Side-chain replacements in a minibinder against an endodeoxyribonuclease

The target is an endodeoxyribonuclease with the sequence MSGLTIDMPLPPSVNNLFTNLKGGGRAKSAVYKAWIEEARWHVMIAWRNAGKPEWPAETPMRLDMRLGIEGRRRDCSNCVKAIEDLLVKNLPVPDDCWNDAGSWQRDETIPGLARVTIAALEQGGSG

The starting binder has the sequence QEALAIFRALIPFVRRFRYLMKSGNLTKEEYESGMKILKKMEKDFLKVLEEEIKKEKKKKKKKKK

Computed backbone of the complex, before any changes:
């Protein structure tokens, strides 16, 4: 995979991802569930538009993210995990332990959006 | 507060959905999925908004007593 770029809305803040259950434990909040559905929709459309690329066997991935977080009100790193989890659950990529490289940076020129590129780390060799 | 959060998500989603429809870049399944998400967000917004209005009315009545 030569790189798939996806625009999606920023996930909710970490404080709004889960809600406490009466008997203990936690459930995804309504805002987080809505974000998952919307973001998944964008991911699947981008994947189809790229021709539904397959992932090379036993190949690590990298994630590069530009996060449209305005000011210093939110922790960028908390956005990263929610986005990674969404991608791993919805694309034919290896699970999280194969994420060997990545970057994220704040980008106030795209407020409210996350721009994510997922790519196979090239391993070199005969193939 | 919750109604406002849903509303703030709804407007950009509608814009992106319209853009994708105009470009002809949605399959039937993707269109139907987007419509389902949109209808749920609208329903959730109105429900939460209605409950917030009822709670504010209850608080004002309780304060008057």
């Amino acid at each position: 995979m030569s790189g798939l770029t996806i625009d999606m809305p920023l996930p909710p803040s970490v404080n709004n991802l889960f809600t406490n259950l009466k008997g203990g434990g936690r459930a995804k909040s309504a805002v987080y569930k809505a974000w998952i559905e919307e973001a998944r929709w964008h991911v699947m459309i981008a994947w189809r538009n790229a021709g539904k690329p397959e992932w090379p066997a036993e190949t690590p991935m990298r994630l590069d993210m530009r996060l449209g977080i305005e000011g210093r009100r939110r922790d960028c790193s908390n956005c990263v995990k929610a986005i990674e989890d969404l991608l791993v659950k919805n694309l034919p990529v290896p699970d999280d332990c194969w994420n060997d490289a990545g970057s994220w940076q704040r980008d106030e020129t795209i407020p409210g959006l996350a721009r994510v590129t997922i790519a196979a780390l090239e391993q070199g060799g005969s193939g | 507060q919750e109604a406002l959060a849903i509303f703030r998500a709804l407007i950009p989603f509608v814009r992106r959905f319209r853009y994708l429809m105009k470009s002809g870049n949605l399959t039937k399944e993707e269109y139907e999925s987007g419509m389902k998400i949109l209808k749920k967000m609208e329903k959730d917004f109105l429900k939460v908004l209605e409950e917030e209005i009822k709670k504010e009315k209850k608080k004002k009545k309780k304060k008057k007593k």

All structures and binding outcomes described here come from computation, and none from measurement.

The first trial applies L20A and I37D to the starting binder, which serves as the reference, and predicted binding goes down sharply. In the reference, both L20 in the first helix and I37 in the second rest against target W41, with I37 also touching target E37 and E38. The variant has no reliable placement. Alanine probably uncovers the tryptophan, while aspartate brings negative charge toward the glutamates.

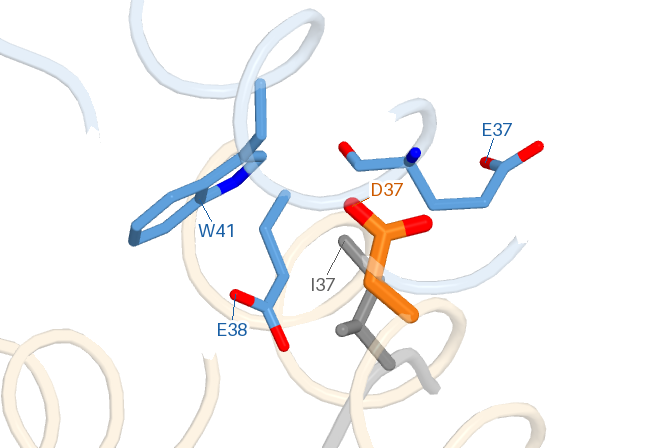
I37D is overlaid on the reference pose near target E37, E38 and W41, with the old side chain gray, the new one orange and target residues blue. In every panel, a dashed line is a polar contact in that particular model; the text goes by what most predictions agree on, which may be fewer bonds.

The second trial combines R16L, N25H and E30Y, and the modelled consequence for complex formation is a large loss. Binder R16 originally lies against target H42, and loop residue N25 forms a backbone hydrogen bond with target R48. Binder E30 touches target I45 and R48, makes a backbone hydrogen bond with W41 and forms a salt bridge to R48. Tyrosine cannot supply that charge pairing, which may help explain why no convincing complex emerges.

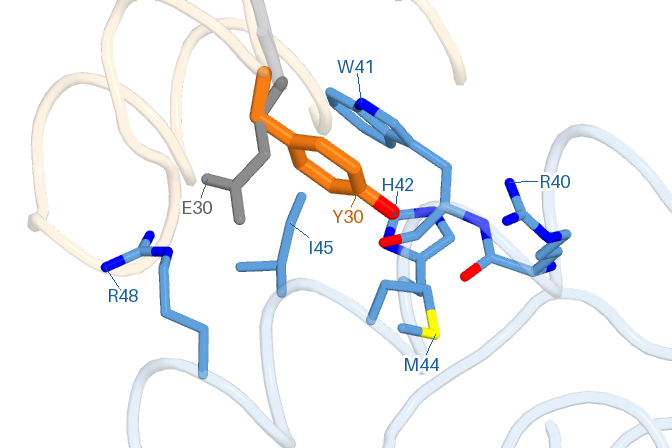
E30Y is overlaid on the reference pose near target W41, I45 and R48.

Checked in silico, the third trial, R16M with E30R, looks like a severe downgrade. Methionine removes the charge beside target H42, and arginine puts a positive group where the binder had paired with target R48. Repulsion is a plausible cause, although the binder's position is too uncertain to show it.

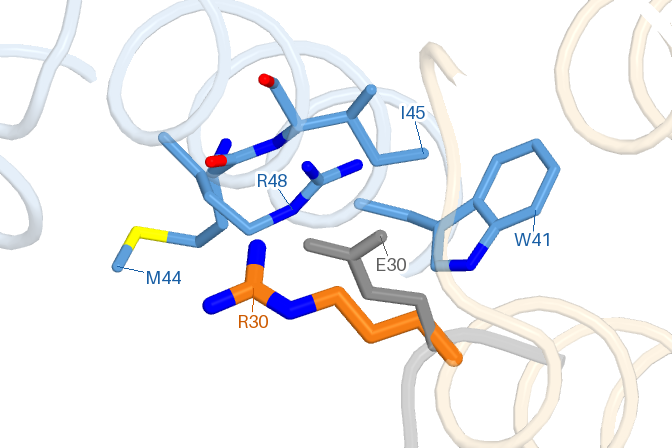
E30R is overlaid on the reference pose beside target W41, M44, I45 and R48.

Once F13I, T27S and E30M are introduced in the fourth trial, the binder is predicted to be much weaker. The reference sets F13 against target W41 and loop residue T27 against target R48. Both side chains shrink, and methionine offers length without the charge of E30. With no dependable complex, these effects cannot be separated.

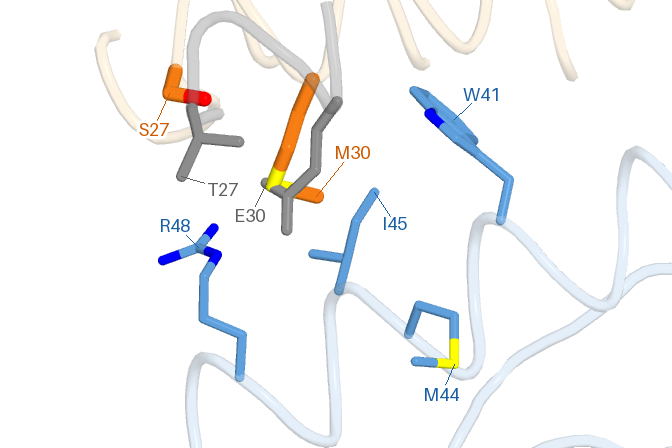
E30M and T27S are overlaid on the reference pose near target W41, I45 and R48.

Judged against the reference, A9F, N25A and E30Q in the fifth trial confer greatly diminished predicted binding, with no settled placement. Glutamine keeps the shape of E30 but cannot form its salt bridge to target R48, again suggesting that charge matters. However, binder A9, which had no stable contact, becomes much bulkier, and N25 loses its side chain amide.

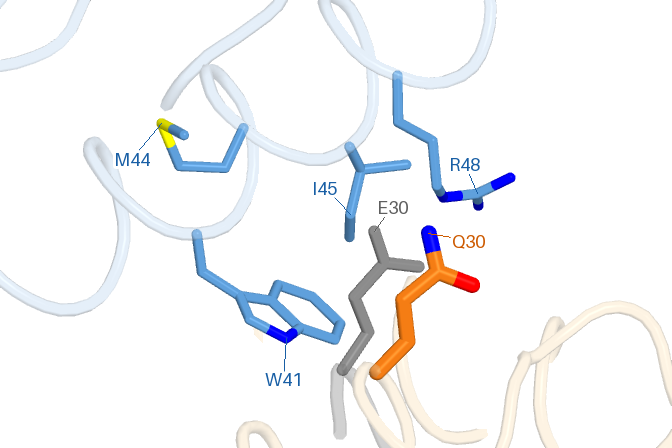
E30Q is overlaid on the reference pose beside target W41, M44, I45 and R48.

In the sixth trial, with L26E, S33L and G34A, computed binding falls steeply. Loop residue L26 had covered target W41 and I45, while S33 and G34 in the second helix only grazed W41. The variant finds no clear position, perhaps because a carboxylate suits this nonpolar patch poorly or because the larger helix residues crowd the tryptophan.

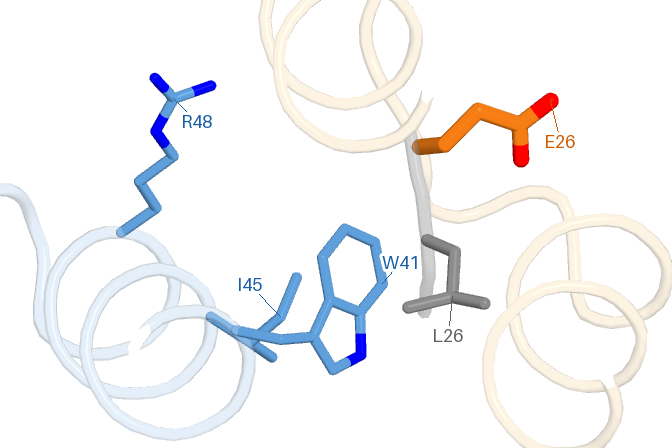
L26E is shown with target W41, I45 and R48.

For the seventh trial, R16P, L26V and S33M, the predicted effect on complex formation is a heavy loss. Proline replaces the arginine beside target H42 and is likely to distort the first helix. Valine and methionine also reshape the surface facing target W41, and no trustworthy structure is available to distinguish these causes.

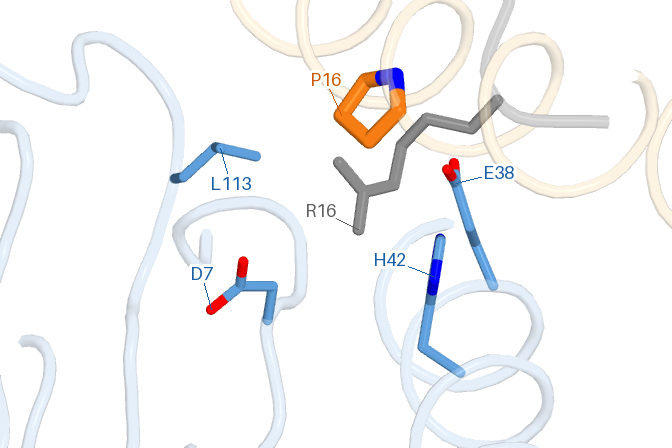
R16P is shown with target D7, E38, H42 and L113.

Evaluated computationally, E30D with M35K in the eighth trial looks about even, and the reference is unchanged. The shorter aspartate keeps the salt bridge to target R48, the backbone hydrogen bond with W41 and the contact with I45, though it no longer packs against R48. Binder S33 gains a hydrogen bond to W41 as N25 loses its bond to R48. Position 35 makes no lasting contact in either form. Retaining the acid appears to preserve the interface.

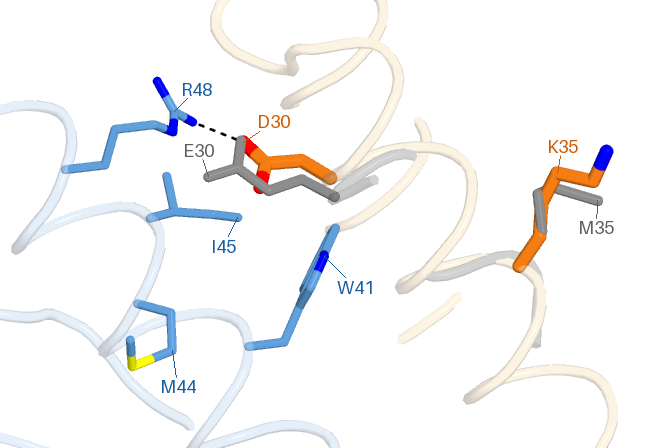
E30D and M35K are shown with target W41, M44, I45 and R48.

With L20F and I37M in place in the ninth trial, the binder is expected to bind more weakly. Binder F20 reaches target I45 as well as W41, and M37 keeps the isoleucine's contacts with target E37, E38 and W41. Both remain hydrophobic and nothing is visibly lost, so the contacts do not explain the decline.

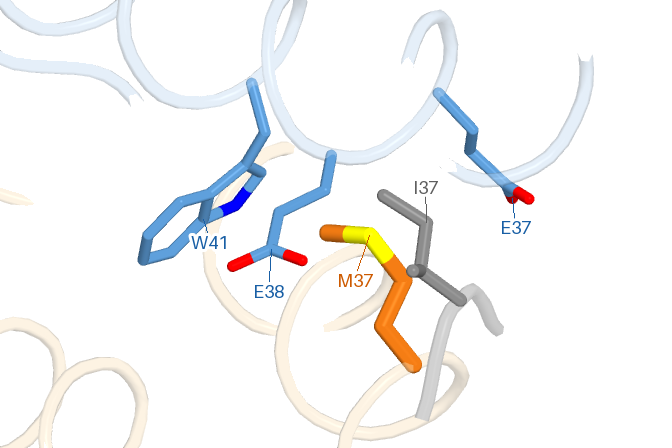
I37M is shown with target E37, E38 and W41.

Relative to the reference, the tenth trial's N25T, L26I and M41R give far poorer predicted binding and no credible complex. Two adjacent loop residues become beta-branched, which could alter the turn facing target W41, I45 and R48. Binder M41 had only brushed target E38, and any attraction arginine offers there does not rescue the combination.

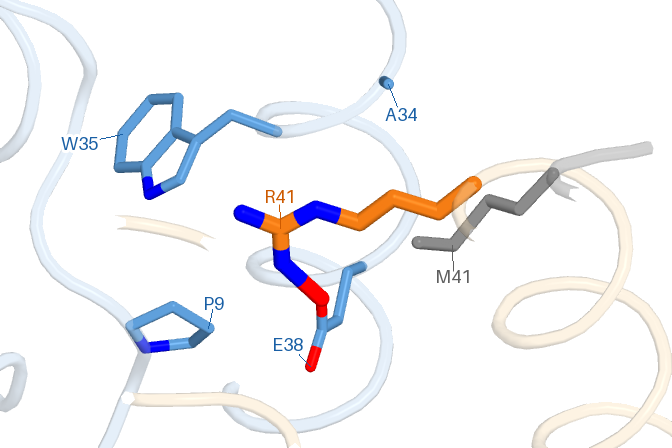
M41R is shown with target P9, A34, W35 and E38.

The eleventh trial brings F13W, E30H and I37T, and modelled binding drops markedly. The binder cannot be placed with confidence. Histidine removes the acid paired with target R48, while the residues flanking target W41 become larger at position 13 and smaller and more polar at 37. Any of these could spoil the fit.

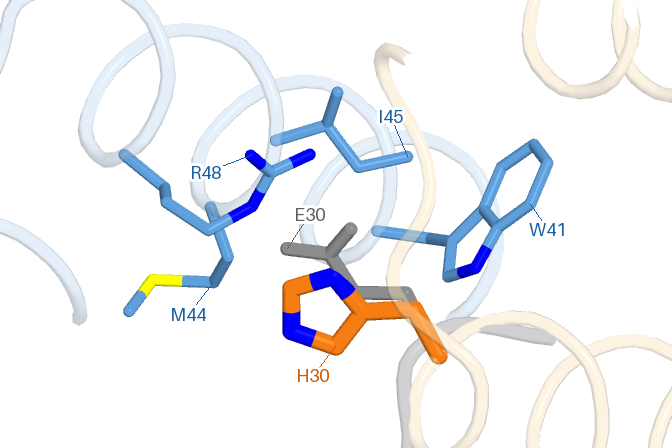
E30H is overlaid on the reference pose beside target W41, M44, I45 and R48.

The twelfth trial joins R16S, L20V and N25Q, and the computed result for complex formation is a large loss. Serine and valine shorten the first helix's reach toward target H42 and W41, and glutamine lengthens the loop residue bonded to R48. No stable arrangement is found even with E30 intact, so the acid alone seems insufficient.

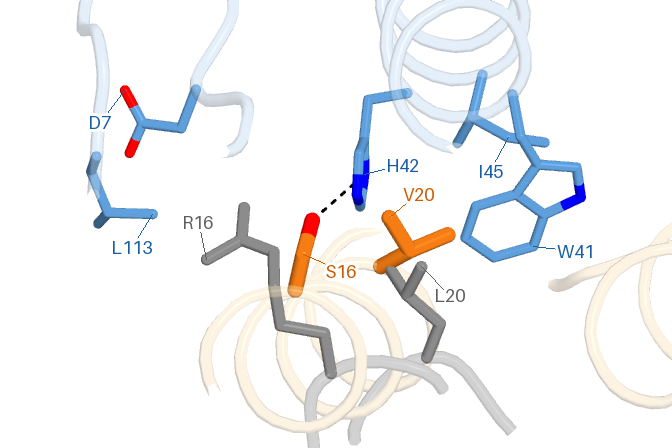
R16S and L20V are shown with target W41, H42 and I45.

Tested in silico, E30D with M41Q in the thirteenth trial looks like an upgrade, and both replacements enter the new reference. D30 behaves as before, again with the S33 hydrogen bond gained and the N25 bond lost. Where methionine only skimmed target E38, binder Q41 rests on target A34 and hydrogen bonds to its backbone. Binder K40 also gains packing and a salt bridge with target E37. Since E30D was roughly neutral alongside M35K, the glutamine amide is the likelier source of the gain, though it is not tested alone.

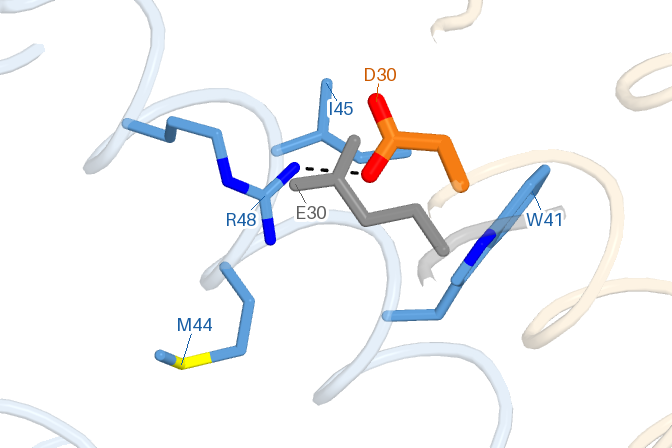
E30D is shown with target W41, M44, I45 and R48.

When E2L, R16E and K40L are introduced in the fourteenth trial, the predicted binder is far weaker and has no definite position. In the current reference, E2 touches target A30 and hydrogen bonds to its backbone, R16 pairs with target E38 while touching P9 and H42, and K40 pairs with target E37. The replacements remove these polar interactions and probably set E16 against a like charge.

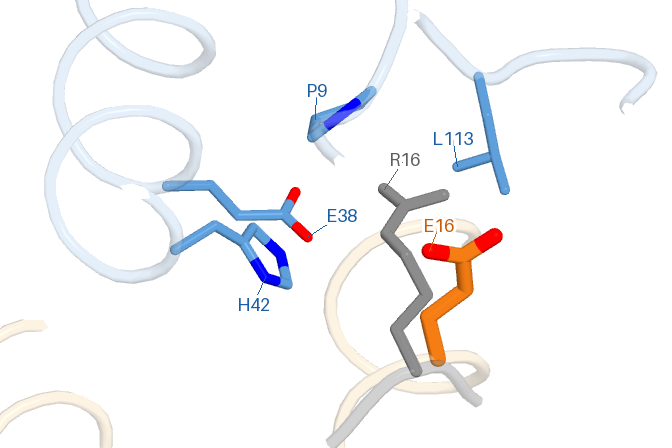
R16E is overlaid on the reference pose near target P9, E38, H42 and L113.

Compared with the reference, L20Y and D30I in the fifteenth trial greatly reduce predicted binding. Tyrosine puts a bulky ring where leucine met target W41, and isoleucine abolishes the salt bridge to target R48. The lack of a convincing complex fits earlier results at both positions without singling out either.

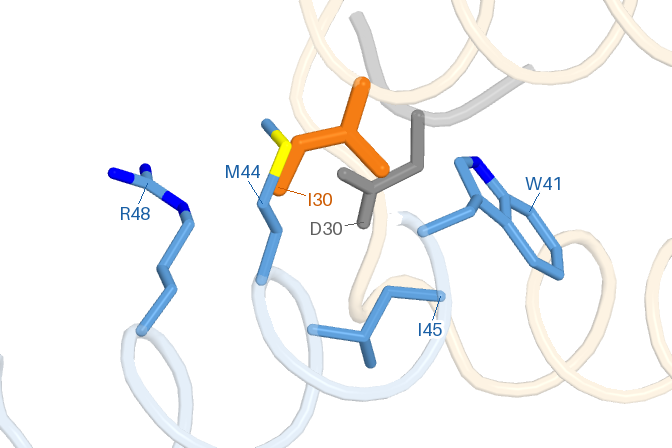
D30I is shown with target W41, M44, I45 and R48.

In the sixteenth trial, with I6L, L26A and K40R, predicted binding goes up substantially, and all three are carried into the new reference. Binder L6 extends the contact with target A30 to V31, and R40 keeps the salt bridge to target E37 without lysine's packing. A26 gives up target W41 and only grazes R48, yet binder M21 now meets W41, L20 reaches I45, and N25 regains its backbone hydrogen bond with R48. A smaller loop residue may let the first helix settle closer, but the credit belongs to the set.

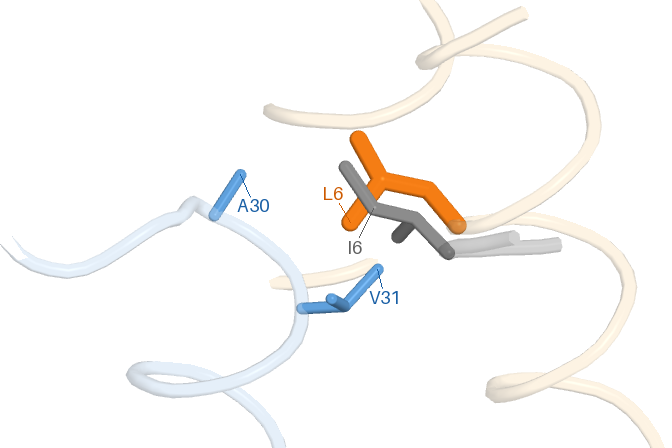
I6L is shown with target A30 and V31.

The seventeenth trial makes E2K, F13P and Q41R, and the expected consequence for complex formation is a severe loss. Binder E2 had touched target A30, F13 had lain against E38 and W41, and Q41 had hydrogen bonded to E37 and the A34 backbone. Proline removes an aromatic contact and probably disrupts the helix, although the unresolved placement leaves the other replacements under suspicion too.

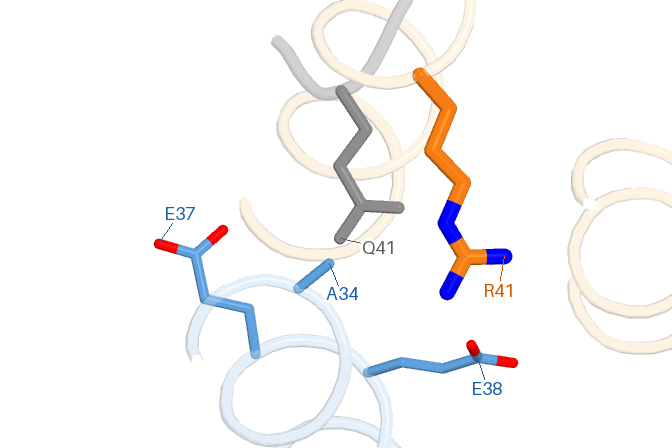
Q41R is overlaid on the reference pose near target A34, E37 and E38.

Assessed computationally, F17Q with R40K in the eighteenth trial looks like a major downgrade. Binder Q17 still touches target W41, and K40 retains the salt bridge and packs against target E37. Nearby, however, L20 loses target I45, M21 loses W41 and N25 loses its bond to R48. Lysine served at position 40 in earlier references, so the missing aromatic ring seems the likelier cause.

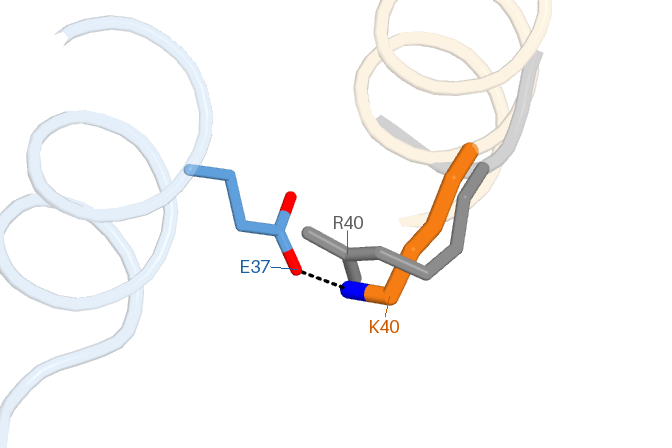
R40K is shown with target E37.

Once A5L, F17V and E42L are introduced in the nineteenth trial, the binder is predicted to be weaker. Binder L5 packs against target N16 and V31, where alanine scarcely reached V31, and position 42 stays clear of the target. V17 keeps contact with target W41, but M21 again loses it, suggesting that phenylalanine helps organize this cluster.

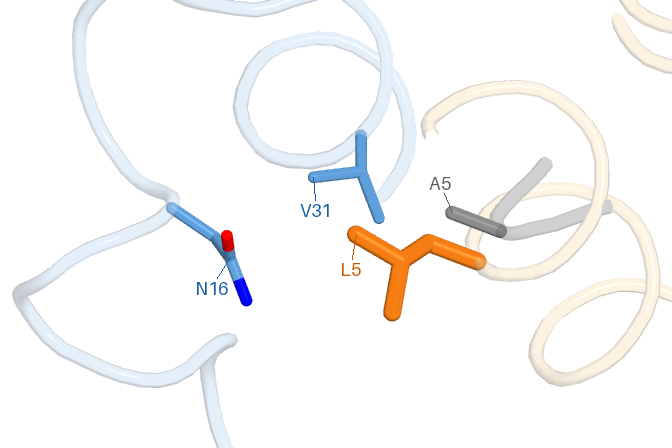
A5L is shown with target N16 and V31.

The best design is that of the sixteenth trial, carrying I6L, L26A, E30D, K40R and M41Q. It has a confidently modelled interface and far better predicted binding than the start. Its sequence is QEALALFRALIPFVRRFRYLMKSGNATKEDYESGMKILKRQEKDFLKVLEEEIKKEKKKKKKKKK

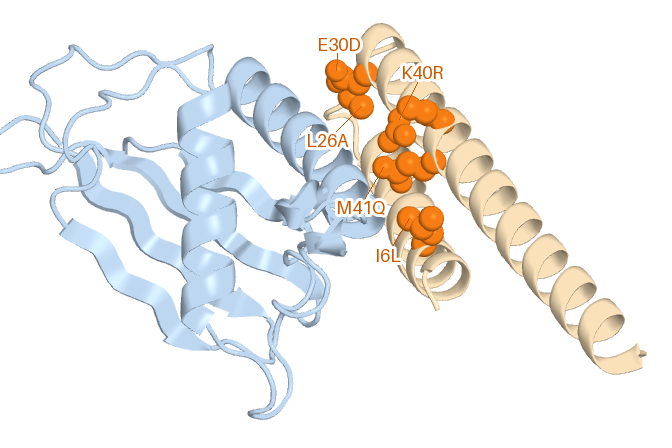
The whole final complex is shown with the target pale blue, the binder pale orange and side chains that differ from the start as orange spheres.

The predictions favor a binder that surrounds target W41 with hydrophobic side chains, namely F13, F17, L20, M21 and I37, supported by a hydrogen bond from S33. Around this core they favor complementary charges, with an acid at binder position 30 for target R48 and basic residues at 16 and 40 for target E38 and E37. The best model also uses Q41 to bond with target E37 and the A34 backbone, L6 to cover target A30 and V31, and a loop with N25 and a small residue at 26 beside target R48 and N49.

The predictions disfavor removing the acid at 30 or the arginine at 16, placing proline in the first helix, and exchanging F13, F17, L20 or I37 for the alternatives tried, whether larger, smaller or more polar. Because every trial combines replacements, these preferences are inferences from recurring patterns.